Swapping residues in a minibinder against a chagasin domain protein

The target is a proteinase inhibitor I42 chagasin domain-containing protein from unclassified Spirochaetota, possibly just one domain of it.

Target sequence: MEKTDAIQLKGMTNVTAAIGDEFVYSGVVHGSVGFTMSYQFDGDPAIEMTGETLEYFHPEKMKAGMKGADEATLTWKFKAVAAGKVTVHFIKEYRFKEESRETIKIIVK

Starting binder sequence: NKGSLFSEPEQDFRAFMIHYAARRKLLAGASPEEVLAFLEEQVKYAPPEIQEKLRRKVGQIIKNHMRVKLLRLQ

The predicted pose of the binder on its target:
């Protein structure tokens, strides 16, 4: 069992990591209602987004084409690729307007 | 000759799917130019204000991705 757990970013404010460390962030989105999520980096290009998954709460309803059934968990994976200081903002939006954000400062050594 | 071709919920869903597709394309190695061409095709019949908002958001997505790509070009 060599695979280490990715660092869960939700709820953190300051994180210290090493090159090669992985991170995850998840949030609920509901595109057909206008609720979306985005992320922004500020500072050094120390972290890259390496993966994205969208997991519908009701995949059967999505397959059936039911309107409004697209509520989902959106998950991003990130990897530390260089030393540096980066700030990441996870932004919840309603119809292109910011509703809230979560800001995490990451130092990669 | 008609106004908007999209209902408001349909515009919301399409906007979400465009953002999702843009990120997926970048993860798969698409260039910024390819992603912007995709965007322009997807929004050409949308209201102008929706086109502008989507261009701004996709531009932000590209900018975030290119920071990492520049590091990799070393």
């Amino acid at each position: 069992m060599e695979k280490t757990d990715a660092i869960q970013l939700k709820g953190m404010t300051n994180v210290t990591a090493a090159i090669g460390d992985e991170f995850v962030y998840s949030g609920v989105v509901h595109g057909s209602v206008g609720f979306t999520m985005s992320y922004q980096f500020d500072g050094d290009p120390a972290i890259e987004m390496t993966g994205e998954t969208l997991e519908y709460f009701h995949p059967e309803k999505m397959k059936a084409g039911m309107k409004g059934a697209d509520e989902a968990t959106l998950t991003w994976k990130f990897k530390a690729v260089a030393a540096g200081k980066v700030t990441v903002h996870f932004i919840k939006e309603y119809r292109f307007k910011e509703e809230s954000r979560e800001t995490i400062k990451i130092i990669v050594k | 000759n008609k106004g908007s071709l999209f209902s408001e919920p349909e515009q919301d869903f399409r906007a979400f799917m465009i953002h999702y597709a843009a990120r997926r394309k970048l993860l798969a190695g698409a260039s910024p130019e390819e992603v912007l061409a995709f965007l322009e095709e997807q929004v050409k019949y949308a209201p102008p204000e929706i086109q502008e908002k989507l261009r701004r958001k996709v531009g932000q997505i590209i900018k975030n991705h290119m920071r990492v790509k520049l590091l990799r070009l070393q």

All structures and binding changes here came from computer predictions, and none was measured.

Candidate 1. The swap N64S, in the binder's third helix, sent predicted binding sharply downward. N64 had hydrogen-bonded to the backbone of target Y39 and rested against target Y39 and F41. With serine, the model found no convincing placement for the binder, so there were no new contacts to read. Serine can also hydrogen-bond, but it is shorter and may not have reached that strand. The starting design remained the template, meaning the best design so far and the base for the next candidate.

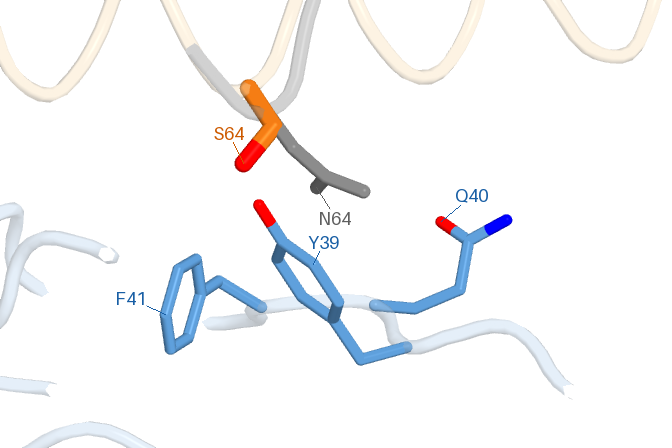
N64S near target Y39, Q40 and F41, with the old side chain in gray, the new one in orange and target residues in blue. Here and below, any dashes link polar atoms that lie close in one sampled model; the discussion ignores those that don't recur across predictions.

Candidate 2. For predicted binding, A15S with R23F in the first helix was strongly detrimental. A15 had only grazed target F96, whereas R23 had lain against target M49 and E52 and formed a salt bridge with E52. The variant had no reliable pose. Phenylalanine cannot pair with a carboxylate, which made R23F the likelier cause, although the swaps were not separated. Neither was kept.

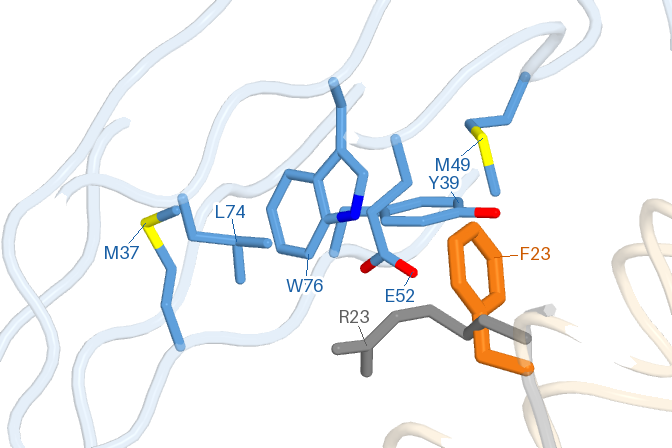
R23F among target Y39, M49, E52 and W76.

Candidate 3. The Y20I variant gained a great deal of predicted strength over the template. The tyrosine, in the first helix, had leaned on target E52 and L54, while isoleucine met target L74. Elsewhere, binder A15 came to rest on target F96, and binder H19 formed a hydrogen bond to target T36. A compact hydrophobic side chain may have let the helix settle against the target's strands better than a bulky ring did. This became the template.

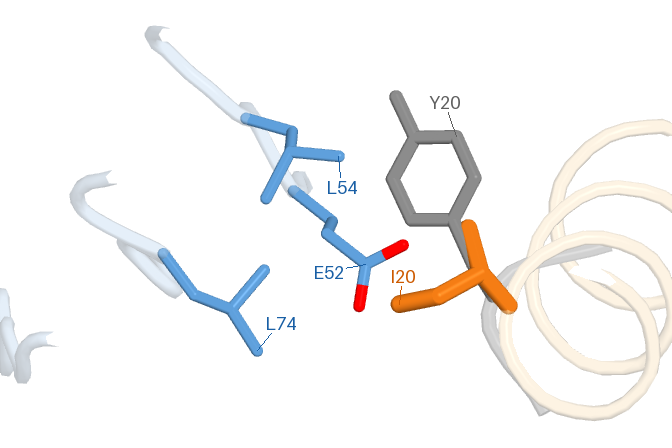
Y20I beside target E52, L54 and L74.

Candidate 4. F16L, one turn earlier in that helix, left predicted binding about level. Leucine kept the phenylalanine's contacts with target V29, G31 and T36 but fell short of target L54. Binder I20 shifted from target L74 to E52 and L54, and binder F13 made a backbone-to-backbone hydrogen bond with target G31. The contacts just gained by binder A15 and H19 disappeared. These changes apparently canceled out, and the template stood.

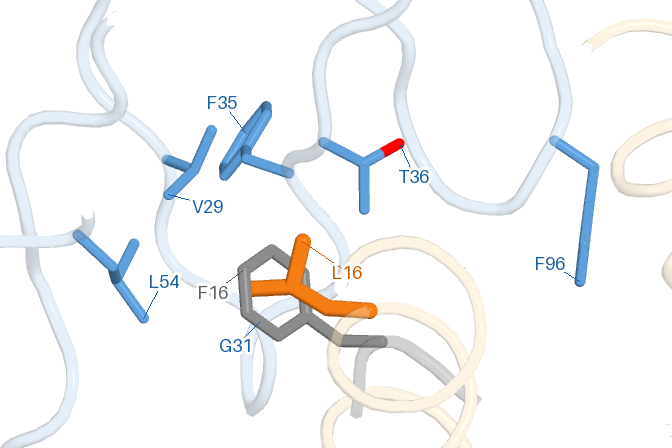
F16L with target V29, G31, T36 and L54.

Candidate 5. Together, E8P, F16M and R67I were highly detrimental to predicted binding. E8 had formed a salt bridge with target R95, F16 had covered the patch around target V29, and R67, in the third helix, had hydrogen-bonded to the backbone of target G43. No dependable pose emerged. Neither proline nor isoleucine could supply those polar side-chain interactions, and methionine is more flexible than phenylalanine, so any of the swaps might have contributed. All were dropped.

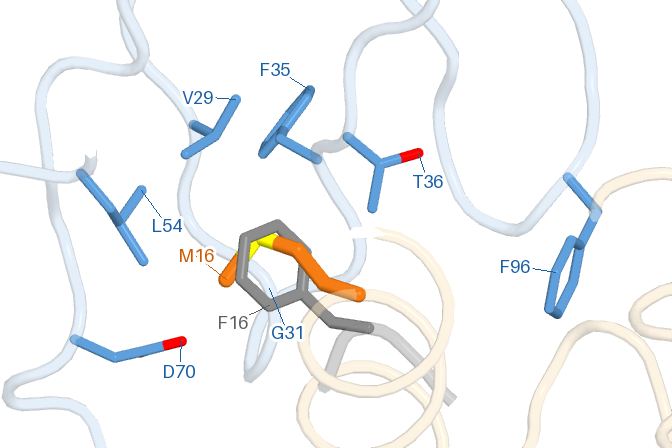
F16M near target V29, G31, T36 and L54.

Candidate 6. The variant carrying D12N, N64G and L71I lost much of the template's predicted strength and could not be placed with confidence. D12 had sat against target S32 and G34 and paired with target R95, while L71 had touched target P45. Glycine at 64 removed the side chain that bonded to the backbone of target Y39, and it also tends to destabilize helices. Given candidate 1, I suspected N64G most, but it was not isolated. The template was unchanged.

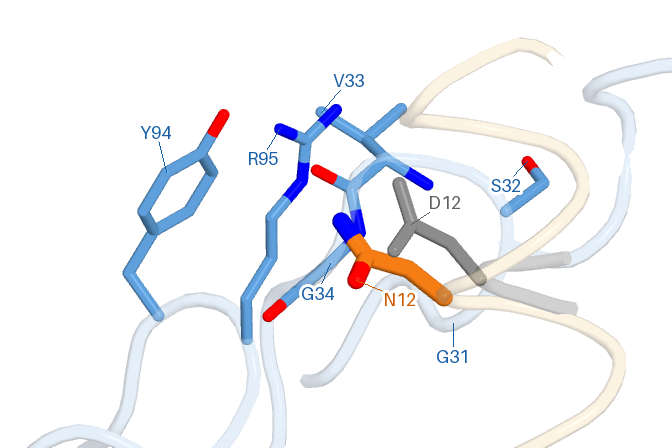
D12N beside target S32, G34 and R95.

Candidate 7. With I20L, L27G and L71G, predicted binding fell steeply. I20 had contacted target L74, L27 had contacted target M49 and T50, and L71 had contacted target P45. The model offered no trustworthy arrangement of the new complex. The glycines plausibly removed hydrophobic surface and loosened both contacting helices, which left the effect of the milder I20L unknown. None was carried forward.

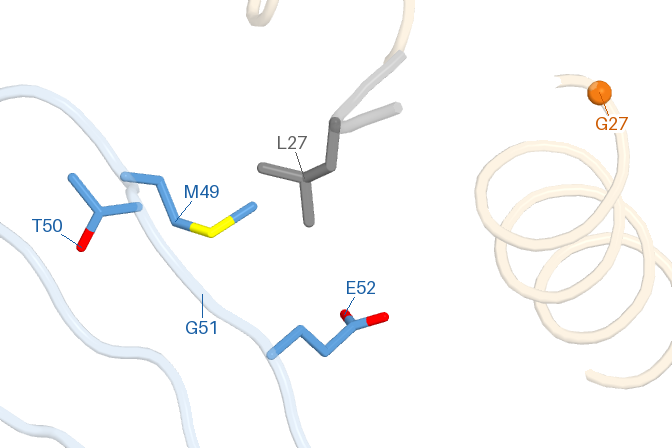
L27G next to target M49, T50, G51 and E52.

Candidate 8. D12I, K57W and N64V proved very detrimental in the prediction, and the binder's position was unresolved. In the template, D12 had paired with target R95, K57 had paired with target E93 while lying on F96, and N64 had bonded to the backbone of target Y39. Hydrophobic replacements could make none of those bonds, a likely reason for the drop, though the blame could not be divided. The template stayed.

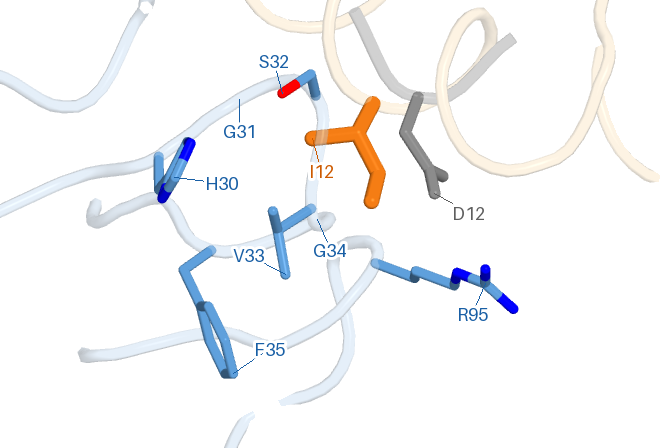
D12I with target G31, S32, G34 and R95.

Candidate 9. The D12N and F16L variant gained predicted strength over the template. N12 gave up the salt bridge to target R95, stayed against target S32 and G34, and added a hydrogen bond to the S32 backbone. Unlike aspartate, asparagine can donate such a bond. L16 and its neighbors rearranged much as in candidate 4, including the backbone bond from binder F13 to target G31, and binder P9 now touched target S32. Since F16L alone had been neutral, the gain pointed to D12N, either by itself or in partnership with the leucine. Both swaps entered the template.

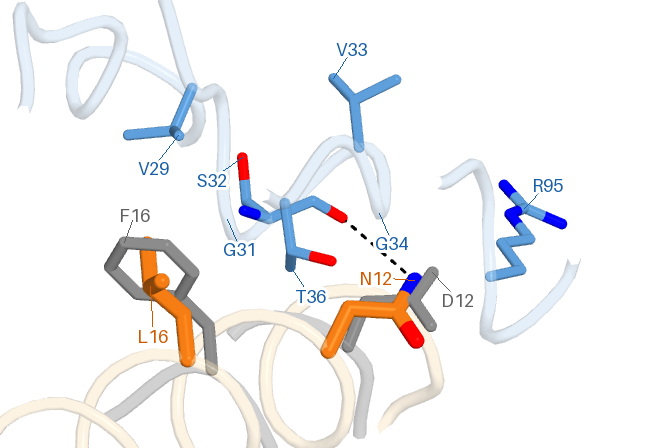
D12N and F16L with target V29, G31, S32, G34, T36 and R95.

Candidate 10. K2N with R24Q moved predicted binding in neither direction. Binder position 2, in a loop, made no lasting contact with either side chain. R24, in the first helix, had no stable partner in this template, whereas glutamine hydrogen-bonded to the backbone of target E52. That bond may have been worth little more than the bonds to water it replaced. The pair was not adopted.

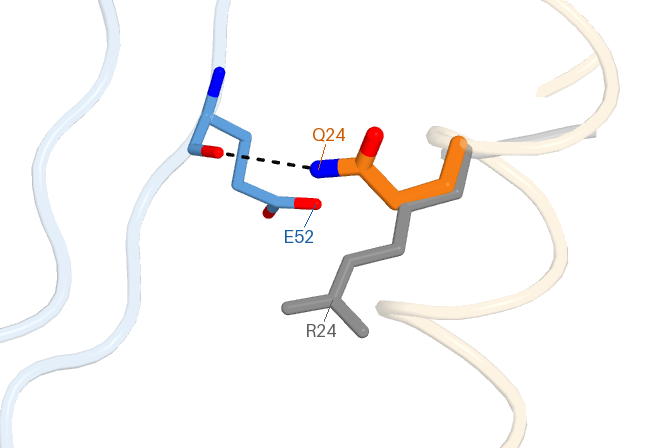
R24Q beside target E52.

Candidate 11. For predicted binding, P9E was neutral. Glutamate touched target S32 just as proline had, and in the third helix binder K57 slipped off target F96. This spot early in the first helix seemed to accept quite different side chains, and the template kept its proline.

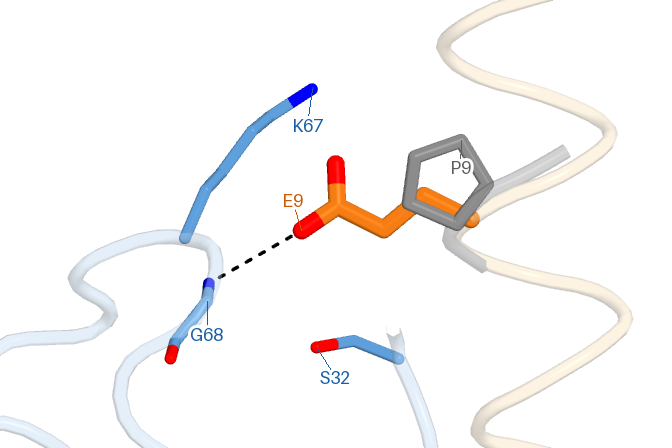
P9E near target S32, K67 and G68.

Candidate 12. On its own, R24Q roughly matched the template's predicted strength. Glutamine again reached the backbone of target E52, where arginine had made no consistent contact. Binder L27 picked up target G51, and binder K57 lost its packing on target F96. As in candidate 10, an added hydrogen bond brought no clear benefit, so R24 stayed.

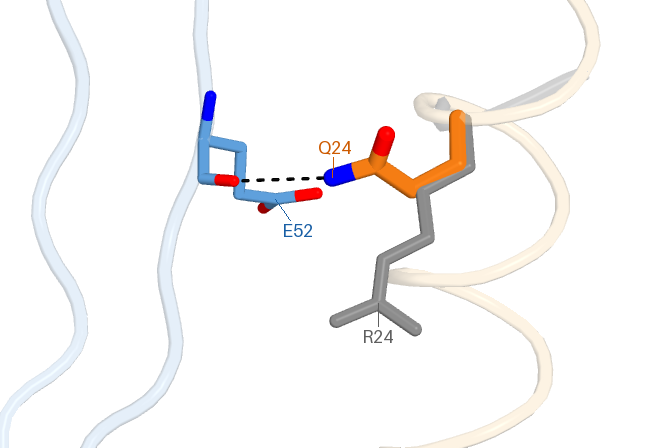
R24Q and target E52.

Candidate 13. E8W with V68Y drove predicted binding far down. Tryptophan merely brushed target S32, where E8 had formed a salt bridge with target R95. In the third helix, V68 had fitted against target P45, E48 and V81. Tyrosine kept P45, exchanged the others for F41, and hydrogen-bonded to the backbone of target I47. The lost charge pair could have been responsible, especially as position 12 no longer paired with R95, but so could the bulkier ring at 68. Both swaps were discarded.

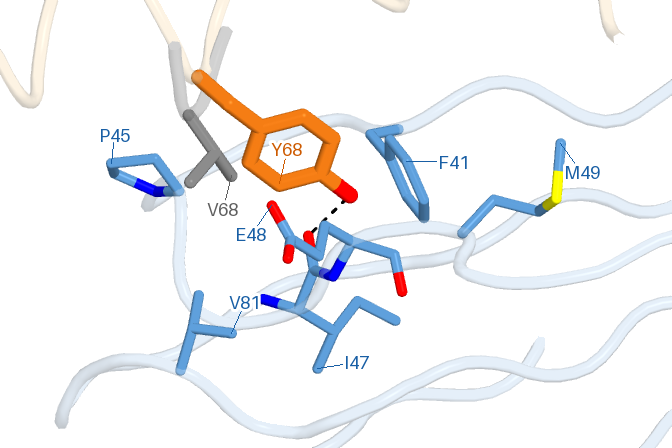
V68Y among target F41, P45, I47, E48 and V81.

Candidate 14. E8D, R67N and R72Y were severely detrimental to predicted binding and yielded no credible pose. E8 had paired with target R95, and R72 with target E48. R67 had stretched over target F41 and P45 to bond with the backbone of G43 and D44. The shorter aspartate and asparagine may have lacked the reach, and tyrosine lacked the charge, but their separate effects were unknown. The template held.

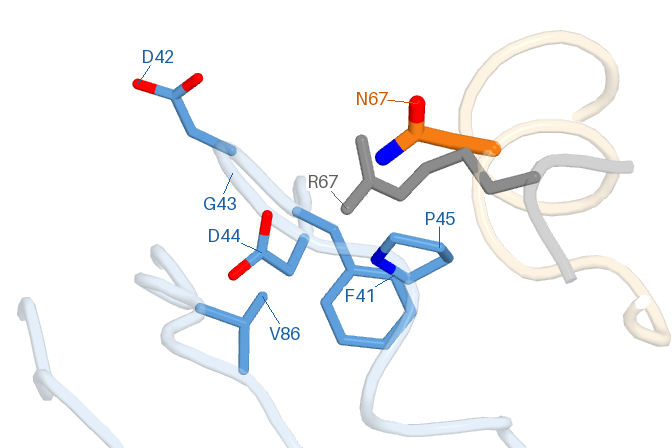
R67N by target F41, G43, D44 and P45.

Candidate 15. The I20Y, K53H and L71E variant lost heavily against the template in predicted strength. Tyrosine added target T53 and L74 to the isoleucine's contacts with E52 and L54. H53, in the third helix, stayed on target F96 and hydrogen-bonded to target E93, while E71 still touched target P45. Binder A15 and L27 gained contacts, but binder L54 and K57 came off target F96. The contacts alone did not explain so large a drop, although undoing Y20I was a natural suspect after candidate 3. Nothing was kept.

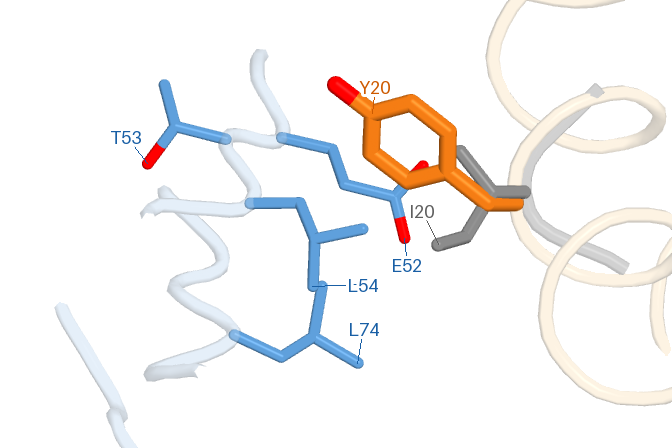
I20Y against target E52, T53, L54 and L74.

Candidate 16. K53Y, N64D and V68Y left predicted binding essentially where it was. Y53 kept target F96 and added packing and a hydrogen bond with target E93. N64 had engaged both Y39 and F41 of the target, and D64 retained only F41, including the backbone bond. Y68 touched target P45 and E48 but not V81. Binder A15 met target F96 as binder L54 and K57 left it. Gains may have masked losses, yet tolerance of V68Y here shifted suspicion for candidate 13 toward E8W. The template was retained.

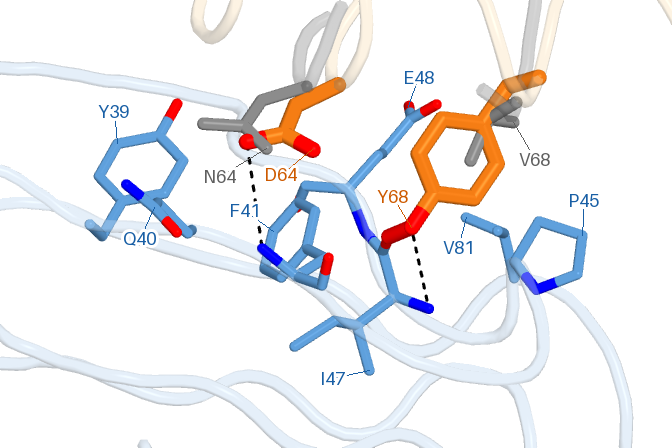
V68Y and N64D with target Y39, F41, P45, E48 and V81.

Candidate 17. For predicted binding, A15S, H19M and K53E were beneficial. S15 only skimmed target F96, as alanine had, and E53 lay against F96, as lysine had. The visible difference was at 19, in the first helix, where histidine had lacked a regular partner and methionine packed against target T36. A flexible nonpolar chain could suit the threonine's methyl group, although the gain belonged to the swaps as a set. All of them joined the template.

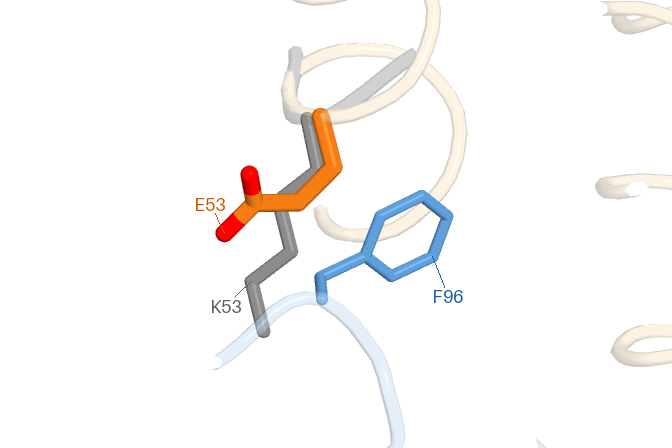
K53E beside target F96.

Candidate 18. The E53D and L71A variant held about the same predicted strength as the template. The shorter side chains still reached their partners, target F96 and P45 respectively. Binder R23 gained contact with target Y39, while binder N12 lost its bond to the target S32 backbone and binder L54 and K57 left target F96. Position 71 evidently did not need a full leucine in this setting, but neither swap was taken up.

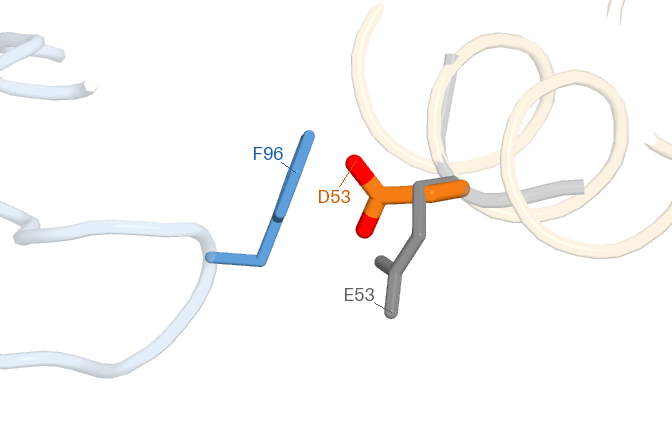
E53D next to target F96.

Candidate 19. With E53D, R56G and R67P, predicted binding declined. D53 remained on target F96, and G56 lost the arginine's faint contact with it. P67 hardly reached target P45, giving up the packing on F41 and the bonds to the G43 and D44 backbone. Binder L54 and K57 also left target F96, and binder V68 left target E48. As E53D had been tolerated in candidate 18, the likelier causes were the loss of R67 and the glycine and proline inside the third helix. The template was not replaced.

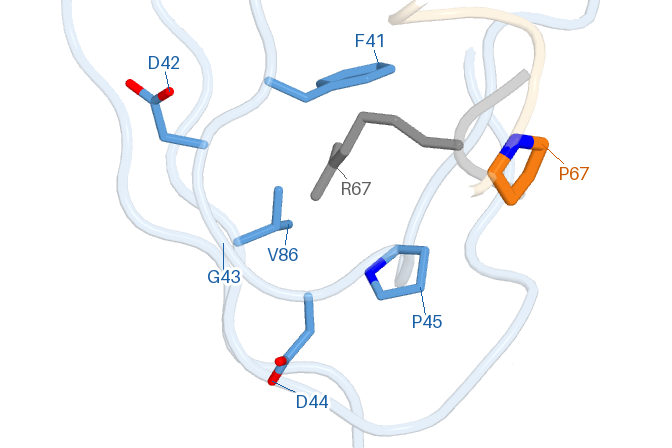
R67P near target F41, G43, D44 and P45.

The best design overall was candidate 17, carrying D12N, A15S, F16L, H19M, Y20I and K53E. It had a confidently modelled interface and was predicted to bind far better than the starting design.

Final binder sequence: NKGSLFSEPEQNFRSLMIMIAARRKLLAGASPEEVLAFLEEQVKYAPPEIQEELRRKVGQIIKNHMRVKLLRLQ

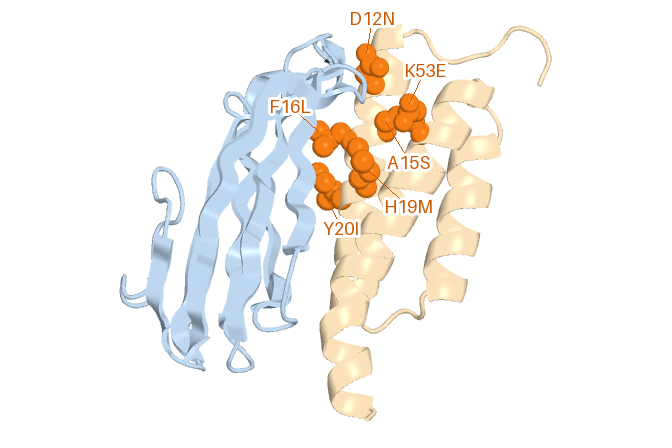
The final complex, with the target in pale blue, the binder in pale orange and side chains that differ from the start as orange spheres.

For this target, the predictions favored moderately sized hydrophobic side chains along the binder's first helix. These were leucine at 16 (or phenylalanine) against target V29, G31 and T36, methionine at 19 on T36, isoleucine at 20 by E52 and L54, and leucine at 27 on M49 to G51. Preferring isoleucine to tyrosine at 20 was the clearest single lesson. Binder N12 and F13 held the backbone around target G31 and S32, while binder E8 and R23 supplied charges opposite target R95 and E52.

On the third helix, the predictions favored polar side chains able to reach the target's backbone, with N64 at target Y39 and F41, and R67 at the G43 and D44 loop. Binder E53, L54 and K57 covered target F96, binder V68 and L71 covered target P45, and binder K57 and R72 paired with target E93 and E48. Binder positions 2, 9, 24 and 53 appeared fairly permissive.

The predictions disfavored serine at 64, glycine or proline at helical contact sites, and replacing the charge pairs at 8, 23, 57 or 72 with uncharged side chains. Apart from N64S, those warnings came from combined swaps and are less certain. Extra contacts alone were a poor guide to better predicted binding.